Student: The target is an HTH arsR-type domain-containing protein from Halobacteriales.

Target sequence: MSNNDFTRQMPTAAGDSDEPVTLMLEGEDVFAAADAIGSSSRWDLLTAIAAEPRSIGELVDILDLSKGTVSVHVSKFEEAGILEANYSVSDDGGVEKEITLAVEELTMDLTTI

Starting minibinder: DDDDDDEDEEEVVKVILKEIDELLEQAEEIAKKKGSEEAEELVKDAKDGAKSLKDKKVNVDEAEKELEAVVLLLLAIG

In silico complex, binder last:
């Protein structure tokens, strides 16, 4: 990485405003992303969210994992910058955490590693 | 390749407590932006409570209840 402020830089729009949101992986970010996606269980979680935003409760049901395991998986993706969470009040007055993609592409330039 | 994906309770509690801290920082910024001294005091009290949780051996259920309370505070002052 040659530009310090630009590890999470917005896509460079050379005449196109609809470019996908991309996370360029360099250095320690490569390891964080690899750790996040390097489990079949975490891959299944990512796949479910890629289809559409999901609450923690929905992920528990879809994946047949404990709530604690889902929470830790989501945390790893959040630290890697791949997923993000939003909170709201559910219809029954409780709190709901909804998980969405933070980025649409992961890229890695093998010539610079 | 298929490692045990069950996380122990201590790791889950750590993740929850980190989330509480992050939400309280957001709540503090919101309270300051609104200029509400009452909201700032509520956030300060909540931050003191969260610090006390770190000194205790809390289980997942206790940590999750505190997280829910912090989320509701954040939404109420936002």
């Amino acid at each position: 990485m040659s530009n310090n402020d630009f590890t999470r830089q917005m896509p460079t729009a050379a005449g196109d405003s609809d470019e996908p949101v991309t996370l360029m992986l360099e250095g320690e970010d490569v390891f964080a992303a690899a750790d996040a996606i390097g489990s079949s269980s975490r891959w299944d979680l990512l796949t479910a969210i890629a289809a559409e935003p999901r609450s923690i409760g929905e992920l528990v049901d879809i994946l047949d994992l404990s709530k604690g395991t889902v929470s830790v998986h989501v945390s790893k993706f959040e630290e890697a910058g791949i997923l993000e969470a939003n909170y709201s009040v559910s219809d029954d007055g409780g709190v709901e955490k909804e998980i969405t993609l933070a980025v649409e592409e992961l890229t890695m330039d093998l010539t610079t590693i | 390749d298929d490692d045990d994906d069950d996380e122990d309770e201590e790791e889950v509690v750590k993740v929850i407590l980190k989330e509480i801290d992050e939400l309280l920082e957001q709540a503090e910024e919101i309270a300051k932006k609104k200029g509400s001294e009452e909201a700032e005091e509520l956030v300060k009290d909540a931050k003191d409570g969260a610090k006390s949780l770190k000194d205790k051996k809390v289980n997942v259920d206790e940590a999750e209840k505190e997280l829910e309370a912090v989320v509701l505070l954040l939404l109420a002052i936002g």

All structures and binding outcomes here are computed, not measured.

The first step mutates the binder with D5F and V71R. Asp5 grazes the target's Thr69, and Val71 packs against its Tyr87 and Val95. How does predicted binding shift?

Tutor: Downward, with no reliable pose. Arginine may suit that hydrophobic patch poorly, but either mutation could be responsible.

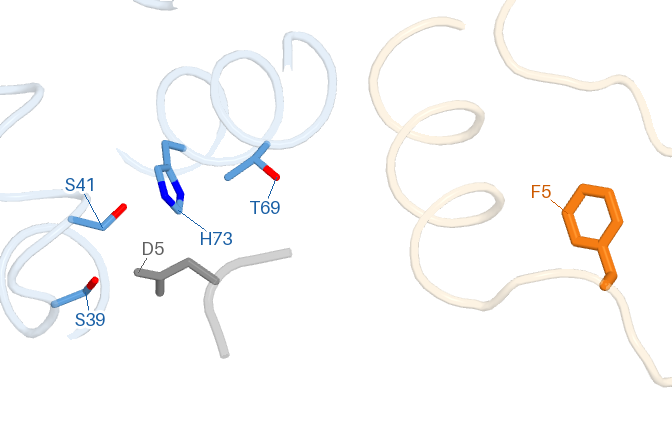
D5F overlaid on the earlier pose near target Ser39, Ser41, Thr69 and His73, with the old side chain gray, the new orange and target residues blue. In every panel, a dashed line is a polar contact in that particular model; the text goes by what most predictions agree on, which may be fewer bonds.

Student: Binder Lys14 has no steady target contact. Does K14A weaken the interaction?

Tutor: No, it is predicted to be essentially unaffected. Alanine makes no lasting contact either, and the starting design remains the incumbent.

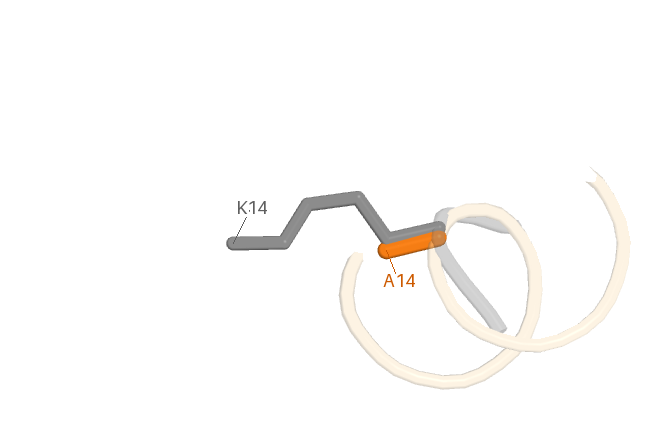
K14A, with no target residue close enough to draw.

Student: Might D5N with L67F bind more poorly? Asp5 brushes the target's Thr69, and Leu67 its Tyr87.

Tutor: Yes, poorer binding is expected. No dependable pose emerges, and such faint original contacts don't explain why.

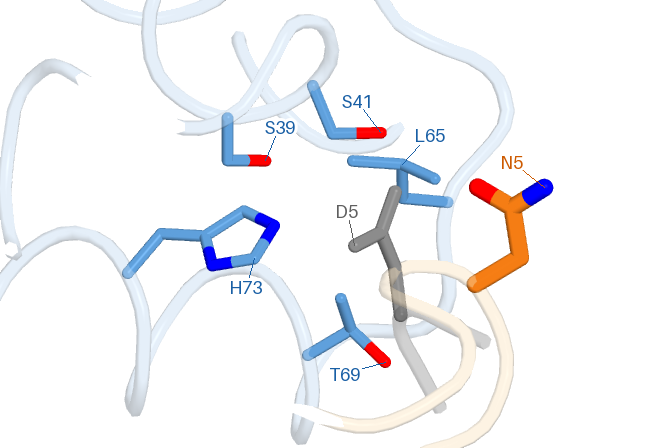
D5N near target Ser39, Ser41, Leu65, Thr69 and His73.

Student: Say we make D2T, where the binder's loop has no steady contact. Gain, loss or no real change?

Tutor: No real change is predicted. Threonine doesn't engage the target either, so the incumbent stays.

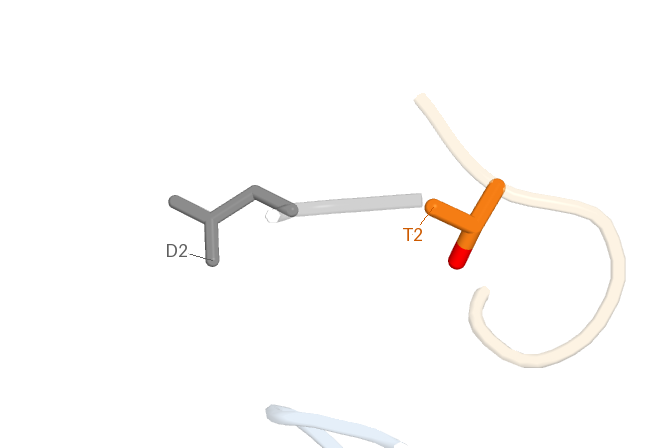
D2T, with the old binder overlaid on the new pose and no target residue nearby.

Student: Next come E19D and E64F. Glu19 packs against and hydrogen-bonds to target Tyr87, near the like-charged Glu78, while Glu64 forms a salt bridge with target Lys67. How does binding shift?

Tutor: Upward in the prediction, making this the incumbent. The pose moves. Asp19 loses the packing but keeps the hydrogen bond, still near Glu78, and pairs with target Lys97. Phe64 lies against Lys67 and Gly68, where glycine's missing side chain plausibly leaves room for a ring. Binder Val15 and Leu75 also gain packing on target Val72 and Val89, respectively. Neither mutation can claim the credit alone.

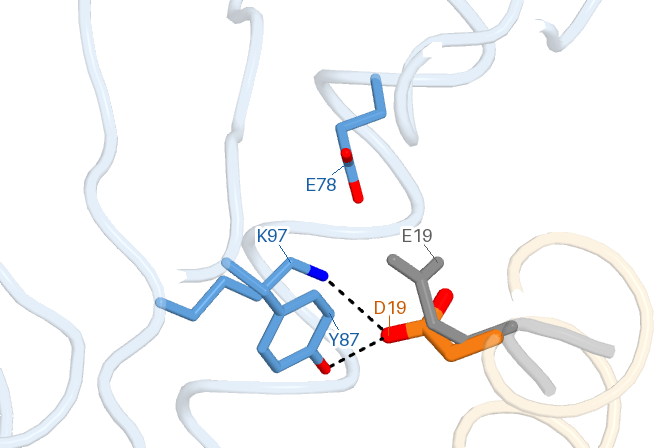
E19D near target Glu78, Tyr87 and Lys97.

Student: Do D1P and L67S weaken the interaction? Asp1 has no stable contact, and Leu67 now rests on the target's Tyr87.

Tutor: Yes, the modelled interaction weakens. Pro1 only skims target Gly38 to Ser40, Ser67 loses contact, and binder Asp19 loses its bond to Tyr87. Removing hydrophobic support from that ring is a plausible cause.

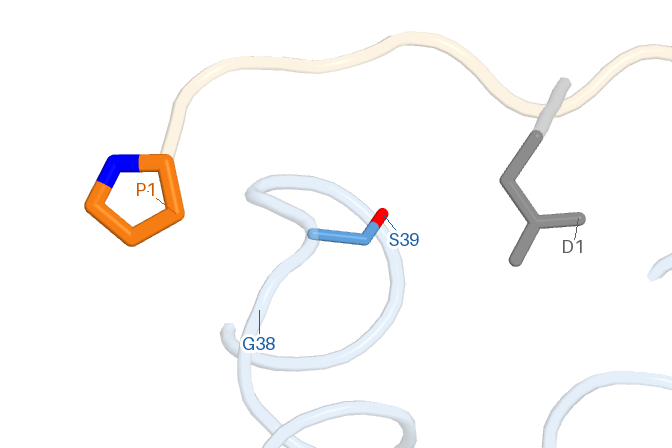
D1P near target Gly38 and Ser39, with the old binder overlaid on the new pose.

Student: Might D4Q with V15A bind more poorly? Asp4 lightly touches target Ser41, Thr69 and His73; Val15 packs against target Val72 and Ser75.

Tutor: Yes, poorer binding is expected. Gln4 has no steady contact and Ala15 barely reaches Ser75. Alanine is probably too small to cover Val72, though Gln4 may contribute.

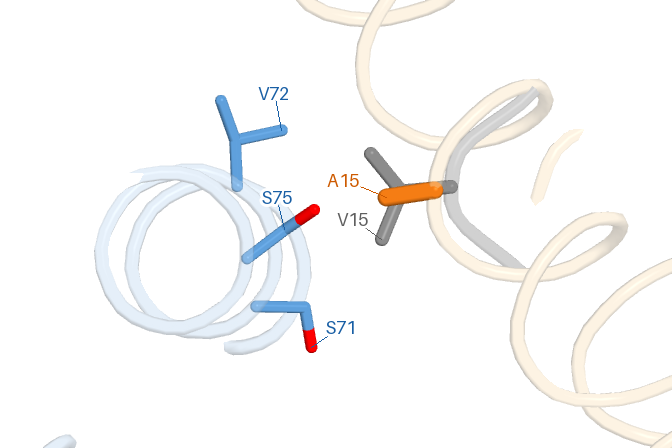
V15A near target Ser71, Val72 and Ser75.

Student: Say we make D3L and L74I. Asp3 grazes the target's Ser39, and Leu74 has no regular partner. Gain, loss or neither?

Tutor: Neither, by prediction. Neither new side chain holds a contact, and the incumbent stays.

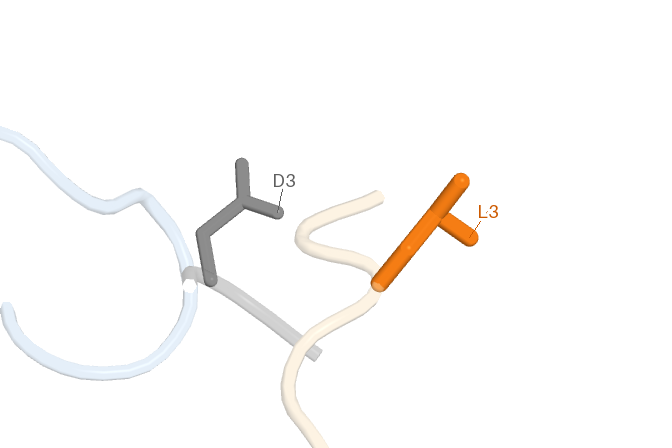
D3L, with the old binder overlaid on the new pose and no target residue nearby.

Student: How does binding shift with Q26F and F64N? Gln26 makes no steady contact, while Phe64 covers target Lys67 and Gly68.

Tutor: Sharply downward in the prediction, with no reliable pose. Small, polar asparagine probably cannot replace the ring's packing, although Phe26 could also interfere.

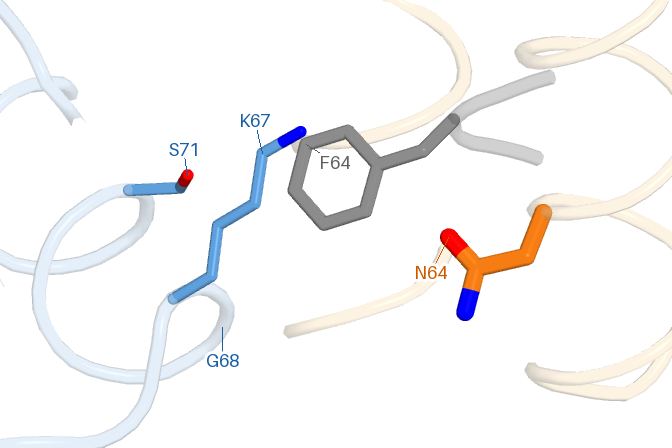
F64N near target Lys67, Gly68 and Ser71.

Student: Binder Leu23 packs against target Tyr87. Does L23M weaken the interaction?

Tutor: Yes, it is computed to weaken. Methionine still meets Tyr87, so the contacts don't explain the loss. Leucine's branched, less flexible shape may fit better.

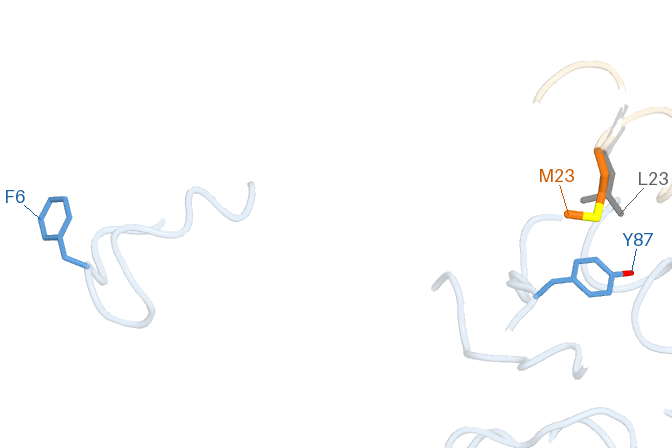
L23M near target Phe6 and Tyr87.

Student: Might D3K with V15Q bind more poorly? Asp3 brushes target Ser39, and Val15 sits against target Val72 and Ser75.

Tutor: Yes, much poorer binding is expected, without a credible pose. Together with V15A, this suggests position 15 needs hydrophobic bulk, though neither mutation appears alone.

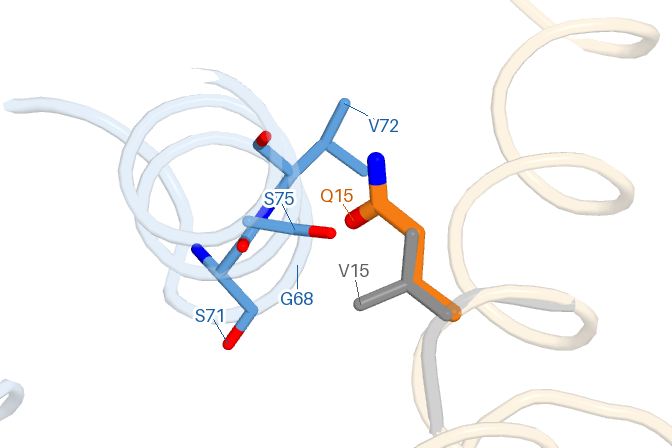
V15Q overlaid on the earlier pose near target Gly68, Ser71, Val72 and Ser75.

Student: Say we make D19E and G78N. Asp19 bonds to target Tyr87 and Lys97, near Glu78; the binder's terminal Gly78 has no steady contact. Gain, loss or no real change?

Tutor: A large predicted gain, and a new incumbent. Glu19 keeps both bonds and adds packing and a salt bridge with target Arg8. Asn78 hydrogen-bonds to target Asn3 and the backbone of target Asp5. Binder Val71 and Leu75 pick up target Phe6, while some earlier packing, including Leu67 on Tyr87, disappears. Engaging the target's N-terminal segment likely drives the gain, but glutamate's longer reach and the new terminus can't be judged separately.

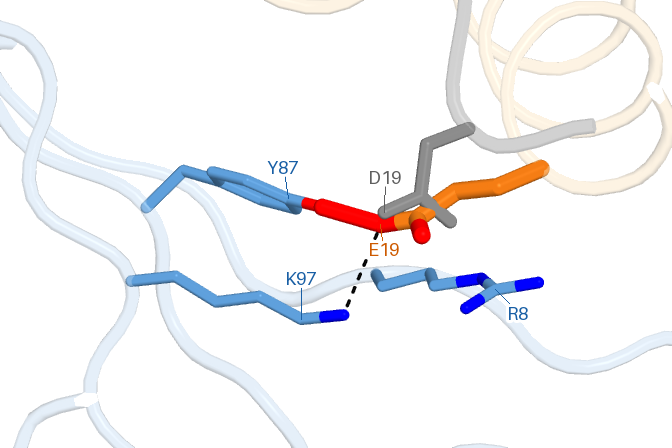
D19E near target Arg8, Tyr87 and Lys97.

Student: How does binding shift with D5Y and V71M? Binder Asp5 skims target Ser41 and Thr69; Val71 packs against target Phe6, Tyr87 and Val95.

Tutor: Steeply downward in the model. Tyr5 reaches target Leu65, and Met71 keeps Tyr87 and Val95, but both Met71 and binder Leu75 lose Phe6. As with V71R, a long side chain may fit badly here, though both steps also change position 5.

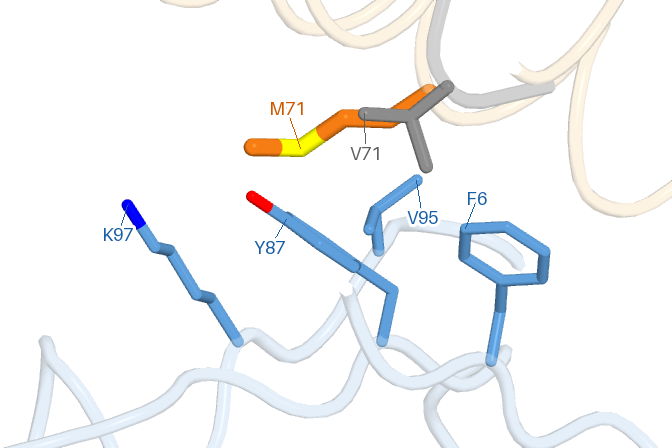
V71M near target Phe6, Tyr87, Val95 and Lys97.

Student: Do E19A and L74F weaken the interaction? Glu19 links target Arg8, Tyr87 and Lys97, and Leu74 now touches target Phe6.

Tutor: Yes, severely, according to the prediction, and no trustworthy pose remains. Alanine cannot form those salt bridges or the hydrogen bond, and the larger Phe74 might crowd Phe6.

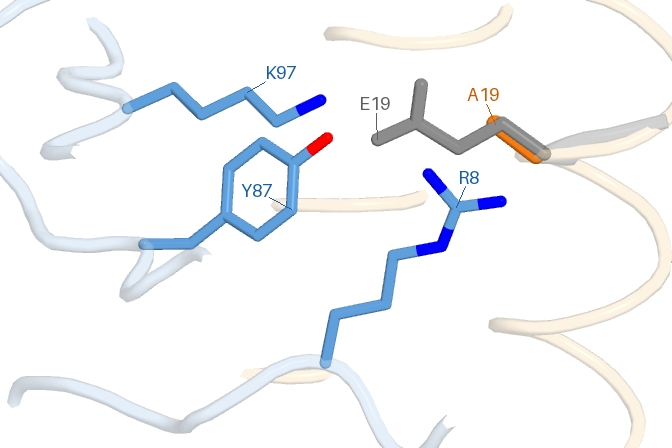
E19A overlaid on the earlier pose near target Arg8, Tyr87 and Lys97.

Student: Might E11W with Q26E bind more poorly? Glu11 packs against target Val72, and Gln26 now hydrogen-bonds to the backbone of target Thr7 and Gln9.

Tutor: Yes, far poorer binding is expected. Both positions lose contact, and binder Val71 and Leu75 lose target Phe6. Glutamate lacks glutamine's hydrogen-bond donor, which may release that segment; tryptophan's bulk could also matter.

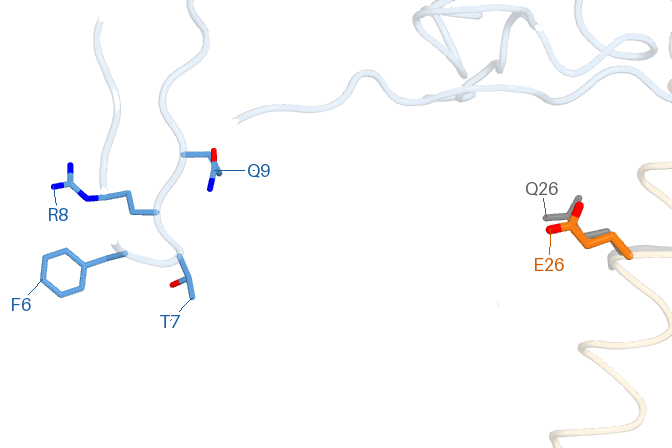
Q26E near target Phe6, Thr7, Arg8 and Gln9.

Student: Say we make D4Y, where binder Asp4 currently has no steady contact. Gain, loss or no real change?

Tutor: A predicted gain, so it becomes the incumbent. Tyr4 packs against target Ser41, Asp44 and Leu65 and hydrogen-bonds to Asp44. Neighboring binder Asp3 gains hydrogen bonds to target Ser40, although Leu23 leaves Tyr87. This single mutation earns the credit, probably because tyrosine offers both a packing ring and a hydroxyl to a partly polar surface.

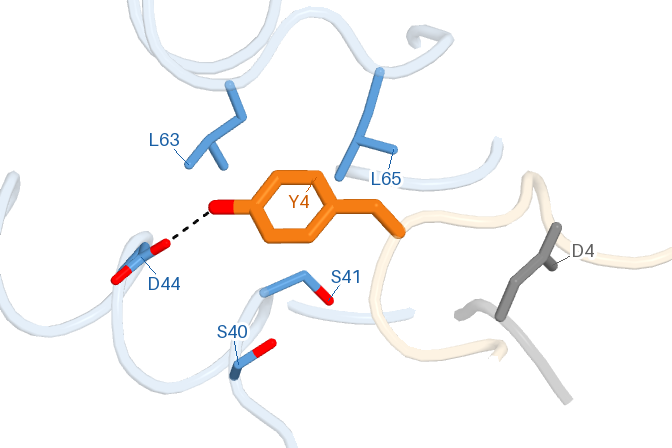
D4Y near target Ser40, Ser41, Asp44, Leu63 and Leu65, with the old binder overlaid on the new pose.

Student: Which design is best overall?

Tutor: That last one, predicted to bind far better than the start. It carries D4Y, E64F and G78N, with position 19 back at glutamate.

Final sequence: DDDYDDEDEEEVVKVILKEIDELLEQAEEIAKKKGSEEAEELVKDAKDGAKSLKDKKVNVDEAFKELEAVVLLLLAIN

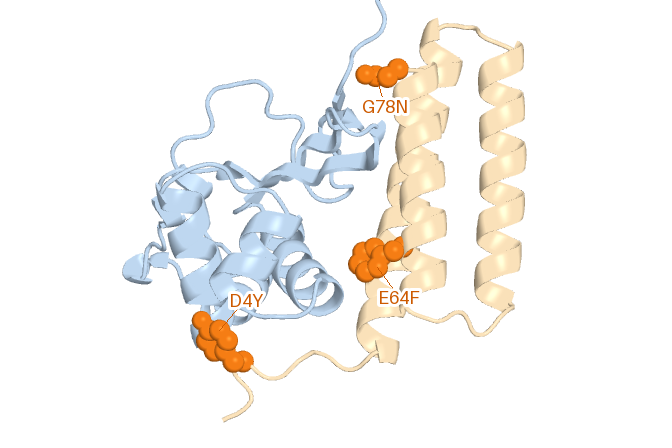
The final complex, with the target pale blue, the binder pale orange and side chains differing from the start as orange spheres.

Student: What does this target want from a binder?

Tutor: The predictions favor a hydrophobic center: binder Val71, Leu23, Leu74 and Leu75 around target Phe6, with Val71 also against Tyr87 and Val95. They favor valine at 15 against target Val72, phenylalanine at 64 over Lys67 and Gly68, and tyrosine at 4 beside Asp44 and Leu65. Among polar residues, they favor an acid at 19 reaching target Arg8 and Lys97, and amides at 26 and 78 bonding to the target's N-terminal segment.

They disfavor methionine at 23 and, less certainly because those mutations come in pairs, long side chains at 71, small or polar ones at 15, asparagine at 64, alanine at 19 and glutamate at 26.